# Redesigning a minibinder against hemerythrin

The target is hemerythrin from a Gammaproteobacteria bacterium.

Target sequence: MPLVEWTDELVVGVPAIDNAHREFVDLLNALPEAPPEEFRRLFARLAEHTREHFAEEEQLMERSAFPVTAVHKAEHERVLAELEEVLQQLERDDIEGAREYVREQLSAWFVLHRNTMDYVTAVHIQRTLG

Starting binder: QSPMELMLLVLNDADLSPEIEKLVLEKFKEIIEKFKEIMKKYSKEEAKKESIKLVNDVKEEVSKYANEKDKEEIKLVSLMVIMIFLVFIRKYL

Co-folded model of the target and the binder:
């Protein structure tokens, strides 16, 4: 079973965001069963992808004058710090801690974040830049 | 910025009829006081649940007075208020 099942309900209607979310979900779902070397490589790729996606999304928030850009950016900063911490755990060979983070925290965060922060941001972008 | 200041930014950007905008502003004053009490009373996970419930209950009440366009806008406003509260809970609890 995937950690997050991709369905059309996840589509927010902004192609840049939807493409980035699809890649994130693909990486997220590949991680739980990956052998240790593959896990390290995929998680590093997920972290890099997430950083790039957050930067692009934040630029769209700025261009659209999203009223609570600062709130959304604060959550992005928190998550990037978490991902960096997990990368450090992987440097110390704590693979199982990283697997637990992916299964329990990161997957749940994505669903809540997409359903709240990304949804309202996408509606605003479509209204202003669409 | 305080939660109330951020909530006012959200309301200023919203496309609501004047009567609904006024009602939402009055409810914001009530919500912020209840949010402060939630922050004092509950642990992080309980505060998240109670805050989401608080905002959704008020959304449902305000929606009773709203036409369909305003109901959709109220939904978006409520999600942004939830965003604000969750970020503050994570930061301070």
């Amino acid at each position: 079973m995937p950690l997050v099942e991709w369905t059309d309900e996840l589509v927010v209607g902004v192609p840049a965001i939807d493409n980035a979310h699809r890649e994130f979900v693909d990486l997220l779902n590949a991680l739980p069963e990956a052998p240790p070397e593959e896990f390290r490589r995929l998680f590093a790729r997920l972290a890099e992808h997430t950083r790039e996606h957050f930067a692009e999304e934040e630029q769209l928030m700025e261009r659209s004058a999203f009223p609570v850009t600062a709130v959304h950016k604060a959550e992005h900063e928190r998550v990037l710090a978490e991902l960096e911490e997990v990368l450090q755990q992987l440097e110390r060979d704590d693979i199982e801690g990283a697997r637990e983070y992916v299964r329990e925290q990161l997957s749940a965060w994505f669903v809540l974040h997409r359903n709240t922060m990304d949804y309202v941001t996408a509606v605003h972008i479509q209204r202003t830049l669409g | 910025q305080s939660p109330m200041e951020l909530m006012l930014l959200v309301l200023n950007d919203a496309d609501l009829s004047p009567e609904i905008e006024k009602l939402v502003l009055e409810k914001f004053k009530e919500i912020i006081e209840k949010f402060k009490e939630i922050m004092k009373k509950y642990s992080k996970e309980e505060a998240k649940k109670e805050s989401i419930k608080l905002v959704n209950d008020v959304k449902e009440e305000v929606s009773k007075y709203a036409n369909e366009k305003d109901k959709e806008e109220i939904k978006l406003v409520s999600l942004m208020v939830i965003m604000i509260f969750l970020v503050f809970i994570r930061k301070y609890l």

Nothing here is measured: every structure and every effect on binding is a computed prediction.

## Design 1: L9K/E73V

The binder's Leu9, in helix 1, grazes target Pro67, while Glu73, in helix 4, forms a salt bridge with target Arg127. Here L9K/E73V sharply lowers predicted binding, so the starting binder remains the baseline. No reliable bound arrangement emerges. Valine cannot pair with arginine, and lysine brings charge to a nonpolar contact, so either could be responsible.

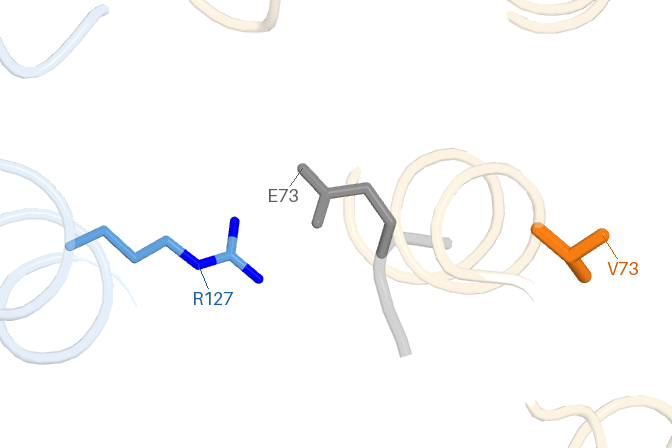
E73V near target Arg127, overlaid on the baseline's pose, with the old side chain gray, the new one orange and target residues blue. Dashes in these pictures mark polar contacts in a single prediction; the text goes by what most predictions agree on, which may be fewer bonds.

## Design 2: M83K/R90Q

In helix 4, Met83 nestles among target Phe66, Val68, Val71, His72 and Met117. Arg90 pairs with target Glu75 but lies near the like-charged Arg78. Once M83K/R90Q is introduced, the binder is predicted to be weaker. Lys83 keeps Met117 but turns toward target Glu75 and His113, forming a salt bridge and a hydrogen bond, while Gln90 rests only against Arg78. The new polar bonds probably cannot repay the lost hydrophobic packing.

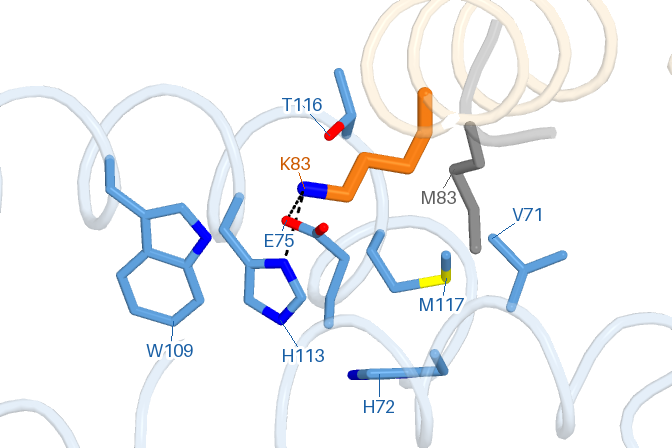
M83K with target residues including Val71, His72, Glu75, His113 and Met117.

## Design 3: E72I/K75E

The binder's Glu72 and Lys75, both in helix 4, only brush target Tyr119. With E72I/K75E in place, predicted binding is about the same as for the baseline, which is retained. Ile72 skims target Arg127, and binder Glu75 finds no lasting partner. Neither original charge seems essential.

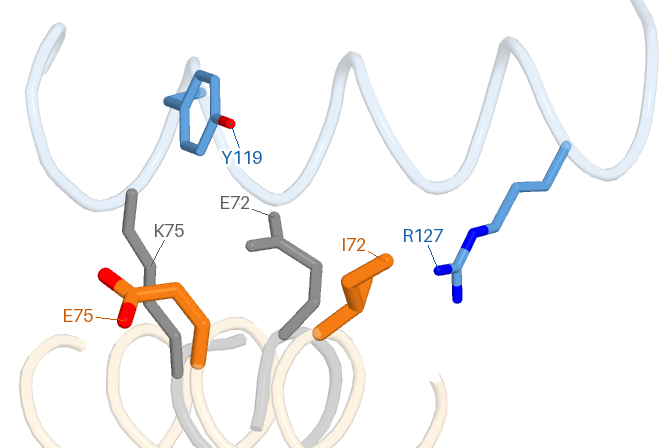
E72I/K75E with target Tyr119 and Arg127.

## Design 4: K75L/I84M

Lys75 lightly touches target Tyr119, and Ile84, further along helix 4, packs against target Val68. Here K75L/I84M greatly lowers predicted binding. The binder has no dependable placement, so contacts cannot explain why two added hydrophobic side chains fare so poorly.

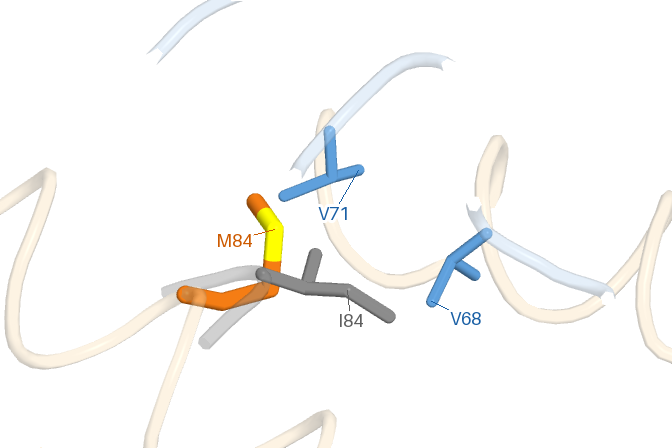
I84M with target Val68 and Val71.

## Design 5: K75N/I84M

The same binder residues, Lys75 by target Tyr119 and Ile84 on Val68, now become asparagine and methionine. Once K75N/I84M is introduced, the modelled binder is weaker. Asn75 makes no steady contact, Met84 only grazes target Val71, and binder Met80 loses target Phe66. Flexible methionine may fit here less well than branched isoleucine. The loss is smaller than in design 4, so alongside Met84, asparagine is better tolerated than leucine at 75.

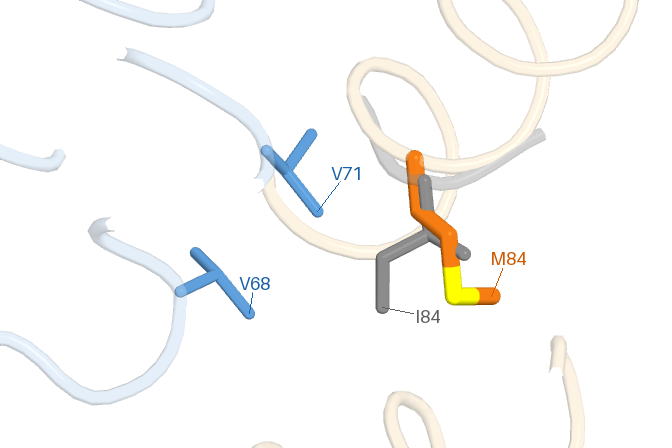
I84M beside target Val68 and Val71.

## Design 6: K75H/R90H

Lys75 sits at the edge of target Tyr119, while Arg90 faces both the target's acidic Glu75 and its basic Arg78. With K75H/R90H in place, predicted binding is stronger, and this design becomes the baseline. His75 still barely reaches Tyr119, but His90 hydrogen-bonds to target Glu75 and Arg78 and packs against the latter. A mostly neutral histidine plausibly serves this mixed-charge site without repelling Arg78, although the two replacements cannot be credited separately.

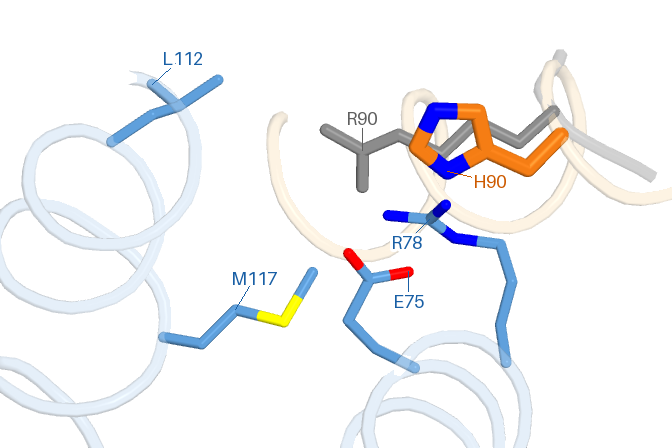
R90H with target Glu75, Arg78, Leu112 and Met117.

## Design 7: L9M/V10K

In helix 1, Leu9 and Val10 lightly touch the target's loop at Pro67 and Val68, respectively. Here L9M/V10K lowers predicted binding steeply, and no trustworthy complex forms. A lysine facing this nonpolar loop is a likely culprit, though Met9 may contribute.

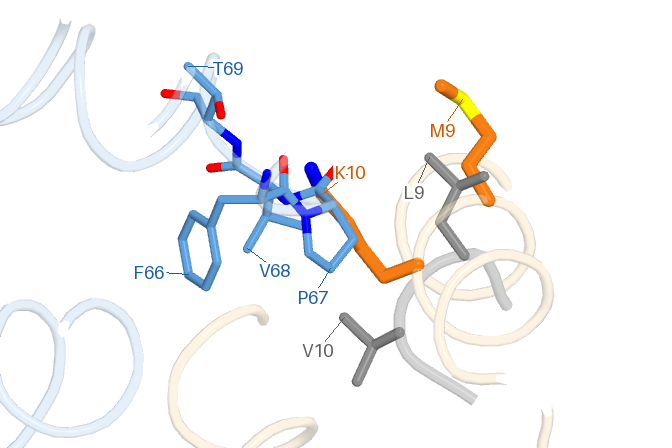
L9M/V10K overlaid on the baseline's pose, near target Phe66, Pro67, Val68 and Thr69.

## Design 8: E73Q/V87I

Glu73 holds the salt bridge to target Arg127, and Val87, in helix 4, packs on target Val71. Once E73Q/V87I is introduced, the binder is predicted to be much weaker. Gln73 has no steady partner, while Ile87 keeps Val71 and also reaches target Glu75 and Met117. Glutamine has glutamate's shape without its charge, which suggests that the charge matters, though crowding at 87 is also possible.

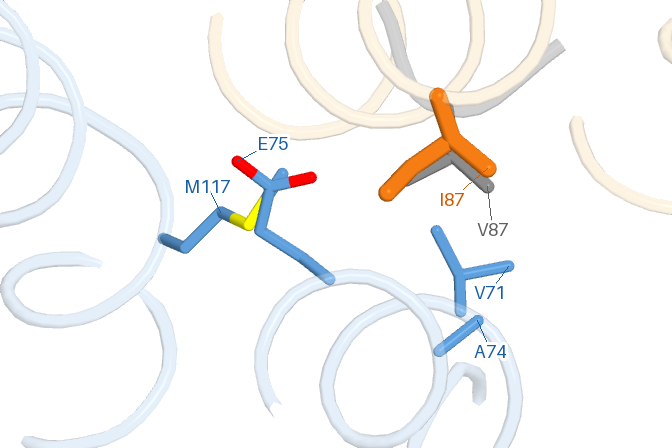
V87I with target Val71, Ala74, Glu75 and Met117.

## Design 9: E73Y/V87M

Larger side chains replace Glu73, the partner of target Arg127, and Val87, which rests on target Val71. With E73Y/V87M in place, predicted binding is far weaker than for the baseline. No convincing pose appears. As in design 8, removing the charge and enlarging position 87 come together, so their costs remain entangled.

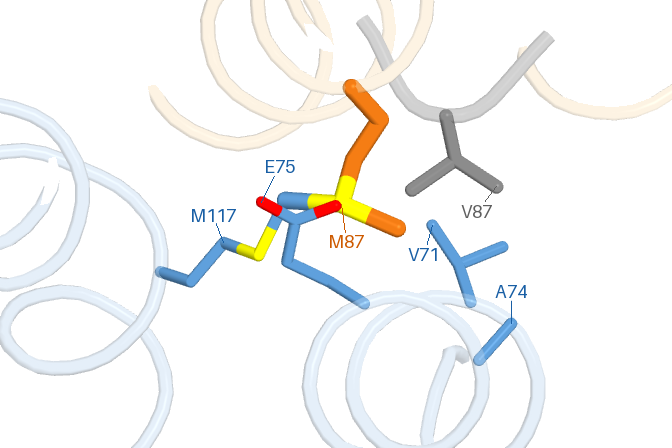
V87M with target Val71, Ala74, Glu75 and Met117.

## Design 10: I52M/I84S

Ile52, in helix 3, grazes target Leu112, and Ile84 packs on both Val68 and Val71 of the target in this baseline. Here I52M/I84S lowers predicted binding. Met52 settles against Leu112, but Ser84 scarcely reaches the valines, and binder Leu79 loses target Val120. Small, polar serine probably leaves that hydrophobic surface poorly covered.

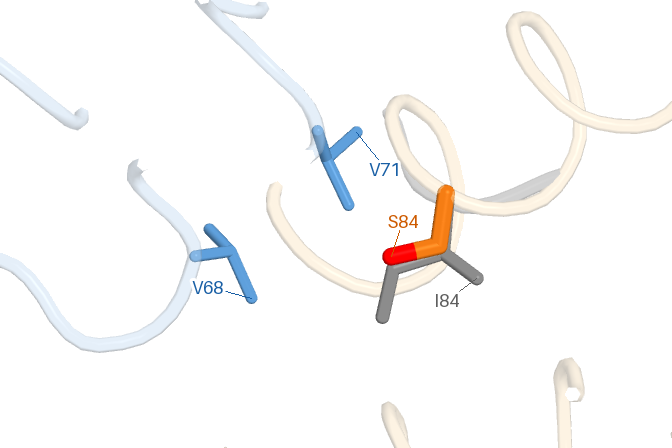
I84S with target Val68 and Val71.

## Design 11: I84V/L86M

Ile84 covers target Val68 and Val71, while Leu86, also in helix 4, packs on target Leu112. Once I84V/L86M is introduced, the binder is expected to be weaker. Val84 only brushes Val71, and Met86 has no consistent contact. Both replacements preserve hydrophobicity yet lose packing, suggesting that length and branching matter too.

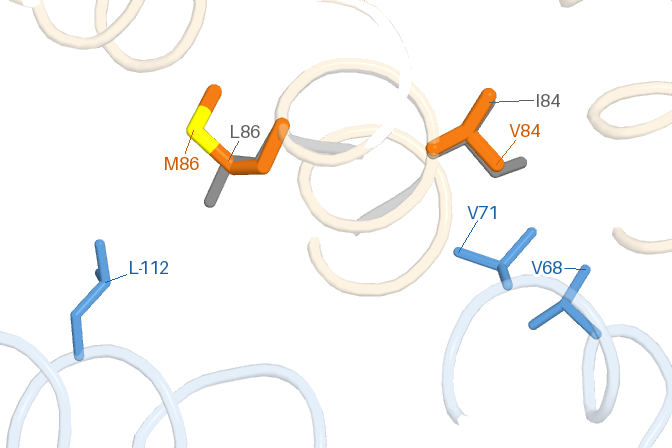
I84V/L86M with target Val68, Val71 and Leu112.

## Design 12: I52R/E72D

Ile52 and Glu72 make marginal contacts with target Leu112 and Tyr119, respectively. With I52R/E72D in place, predicted binding is weaker than for the baseline. Arg52 packs on Leu112, and Asp72 loses touch with the target. The contacts explain little, but a charge beside leucine, or aspartate's poor helix-forming tendency, could be costly.

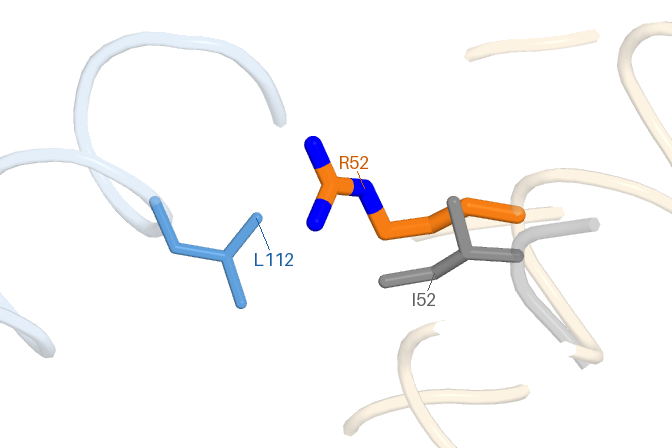
I52R with target Leu112.

## Design 13: L9A/F28L

Leu9 skims target Pro67, whereas Phe28, in helix 2, has no steady target contact. Here L9A/F28L keeps predicted binding about steady, and the baseline stands. Ala9 still grazes Pro67, and Leu28 stays out of the interface. In this baseline, position 9 apparently does not need leucine's bulk.

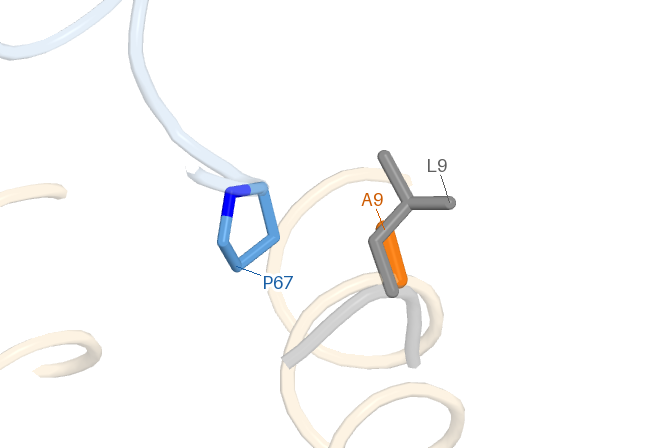
L9A with target Pro67.

## Design 14: L76F/M80G

In helix 4, Leu76 packs on target Val120 and Val123, and Met80 on target Phe66, Val68 and Val120. Once L76F/M80G is introduced, the binder is predicted to be tighter, and it becomes the baseline. Phe76 retains both valines, while Gly80 barely meets Val120 and binder Leu79 loses it. Helix 1, however, gains contacts: Leu9 and Val10 pack on target Val68, and Asp13 hydrogen-bonds to target His124. Removing methionine may let the target's loop settle closer to helix 1 while phenylalanine fills space nearby, but neither replacement is tested alone.

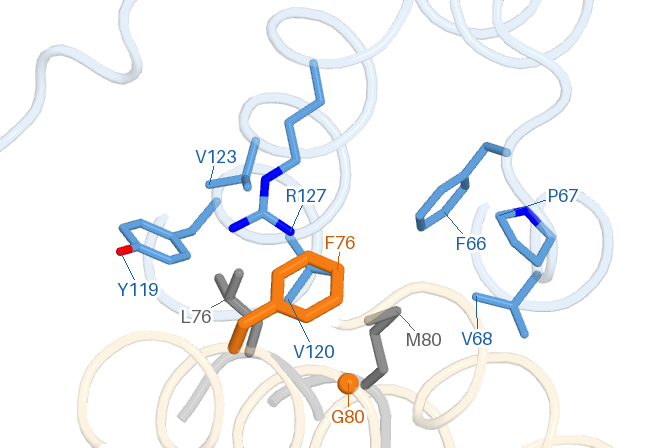
L76F/M80G with target residues including Phe66, Val68, Val120 and Val123.

## Design 15: L9K/E73D

Leu9 now packs on target Pro67 and Val68, and Glu73 still pairs with target Arg127. With L9K/E73D in place, predicted binding is much weaker than for the baseline, with no credible bound position. Aspartate keeps the charge but may be too short. Lysine against the nonpolar loop could equally explain both this result and design 1.

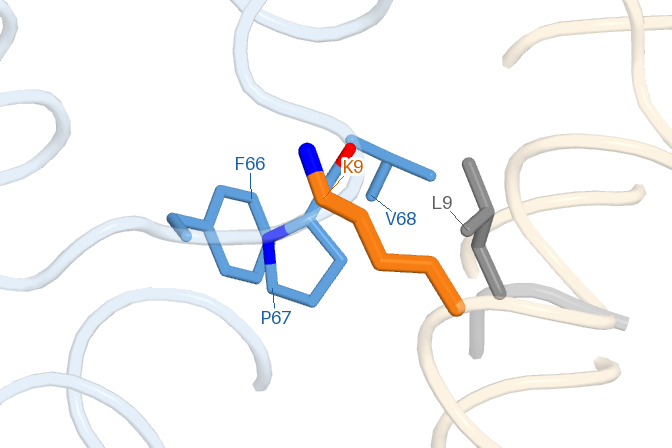
L9K overlaid on the baseline's pose, near target Phe66, Pro67 and Val68.

## Design 16: L6V/M83F

Leu6, in helix 1, rests on target Val68 and Val71. Met83 fills the pocket lined by those valines and target Phe66, His72, Met117 and Val120. Here L6V/M83F lowers predicted binding. Val6 keeps its partners, but Phe83 gives up Phe66, Val68 and Val120 while reaching target Thr116. Binder Ile84 loses Val71, although His90 gains a hydrogen bond to target Glu75. A rigid ring probably cannot follow the pocket as methionine does.

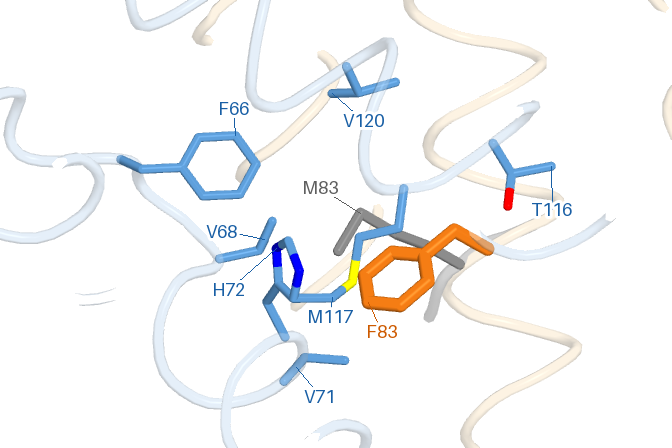
M83F with target residues including Phe66, Val68, Val71, Thr116 and Val120.

## Design 17: F76L/M83L

Phe76 lies on target Val120 and Val123, and Met83 spans the pocket from target Phe66 to Val120. Once F76L/M83L is introduced, the modelled binder is weaker. Leu76 keeps both valines, and Leu83 loses only Val120. Elsewhere, binder Leu9 leaves target Val68, His75 leaves Tyr119, and Ile84 shifts from Val71 to Val68, while binder Leu79 and Leu86 gain Val120 and Met117, respectively. Less bulk at 76 or less reach at 83 may unsettle the fit.

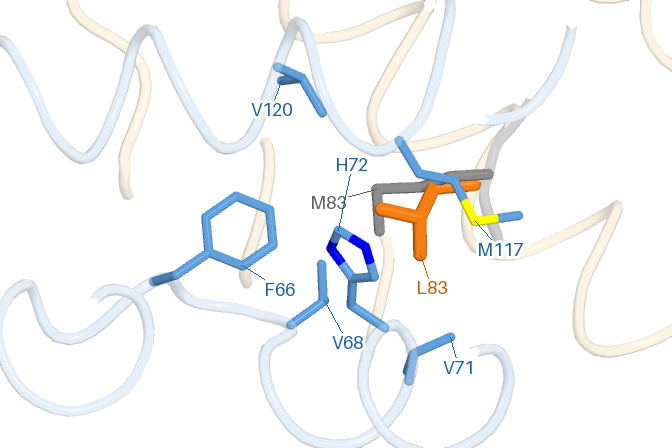
M83L with target Phe66, Val68, Val71, His72, Met117 and Val120.

## Design 18: A14L/H90E

Ala14, in a binder loop, grazes target Arg127, while His90 packs against and hydrogen-bonds to target Arg78. With A14L/H90E in place, predicted binding is far weaker than for the baseline. Leu14 finds no stable contact. Glu90 forms a salt bridge with Arg78, yet binder Met83 loses target Val71 and His72, and His75 loses Tyr119. Repulsion from target Glu75 may displace helix 4, though the loop replacement could also contribute.

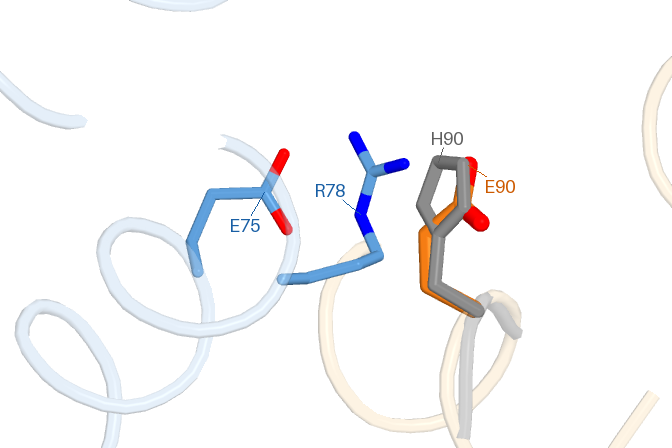
H90E with target Glu75 and Arg78.

## Design 19: F76W/M83L

Phe76, on target Val120 and Val123, becomes tryptophan, and the pocket-filling Met83 again becomes leucine. Here F76W/M83L markedly lowers predicted binding. Trp76 keeps both valines and hydrogen-bonds to the backbone of Val120, but Leu83 retains only target Val71 and Met117. Binder Leu9, His75 and Ile84 lose packing, while Leu79 gains target Val120. Only position 76 differs from the milder design 17, suggesting that tryptophan's bulk props Leu83 out of the pocket.

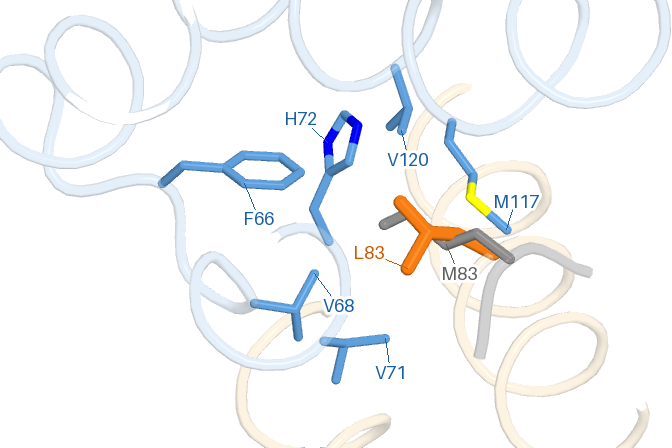
M83L among target Phe66, Val68, Val71, His72, Met117 and Val120.

## What this target wants from a binder

The best binder is design 14, which carries K75H/L76F/M80G/R90H. It is predicted to bind far better than the starting sequence, with a confidently modelled interface.

Final binder: QSPMELMLLVLNDADLSPEIEKLVLEKFKEIIEKFKEIMKKYSKEEAKKESIKLVNDVKEEVSKYANEKDKEEIHFVSLGVIMIFLVFIHKYL

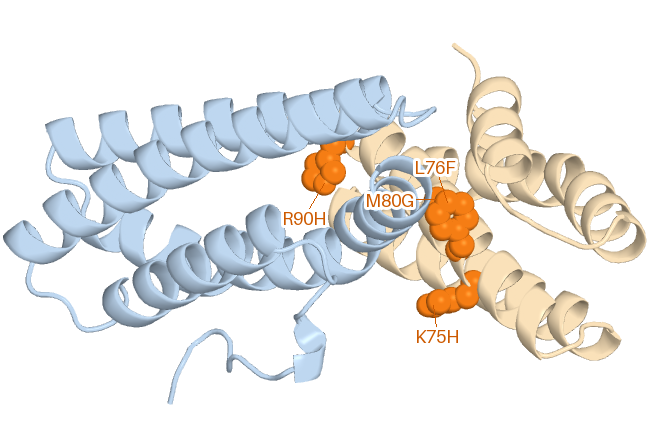
The final complex, with the target pale blue, the binder pale orange and side chains that differ from the start as orange spheres.

The predictions favor a closely fitted hydrophobic face on helix 4. At its center, flexible Met83 reaches target Phe66, Val68, Val71, His72, Met117 and Val120. Around it, Ile84 and Val87 cover target Val71, Leu86 meets Leu112, Ile82 meets Thr116, and Leu79 and His75 meet Tyr119. Phenylalanine at 76, against target Val120 and Val123, is favored in combination with glycine at 80. In helix 1, nonpolar Leu6, Leu9 and Val10 suit the target's loop around Val68.

At the edges, the favored polar residues are Glu73 for target Arg127, Asp13 for target His124, and histidine at 90, beside the target's oppositely charged Glu75 and Arg78.

The predictions disfavor designs with lysine at 9 or 10, tryptophan at 76, glutamate at 90, or any tested replacement of Glu73, Met83, Ile84 or Val87, although all these come from paired changes. A new salt bridge or hydrogen bond does not appear to compensate when packing around position 83 is lost.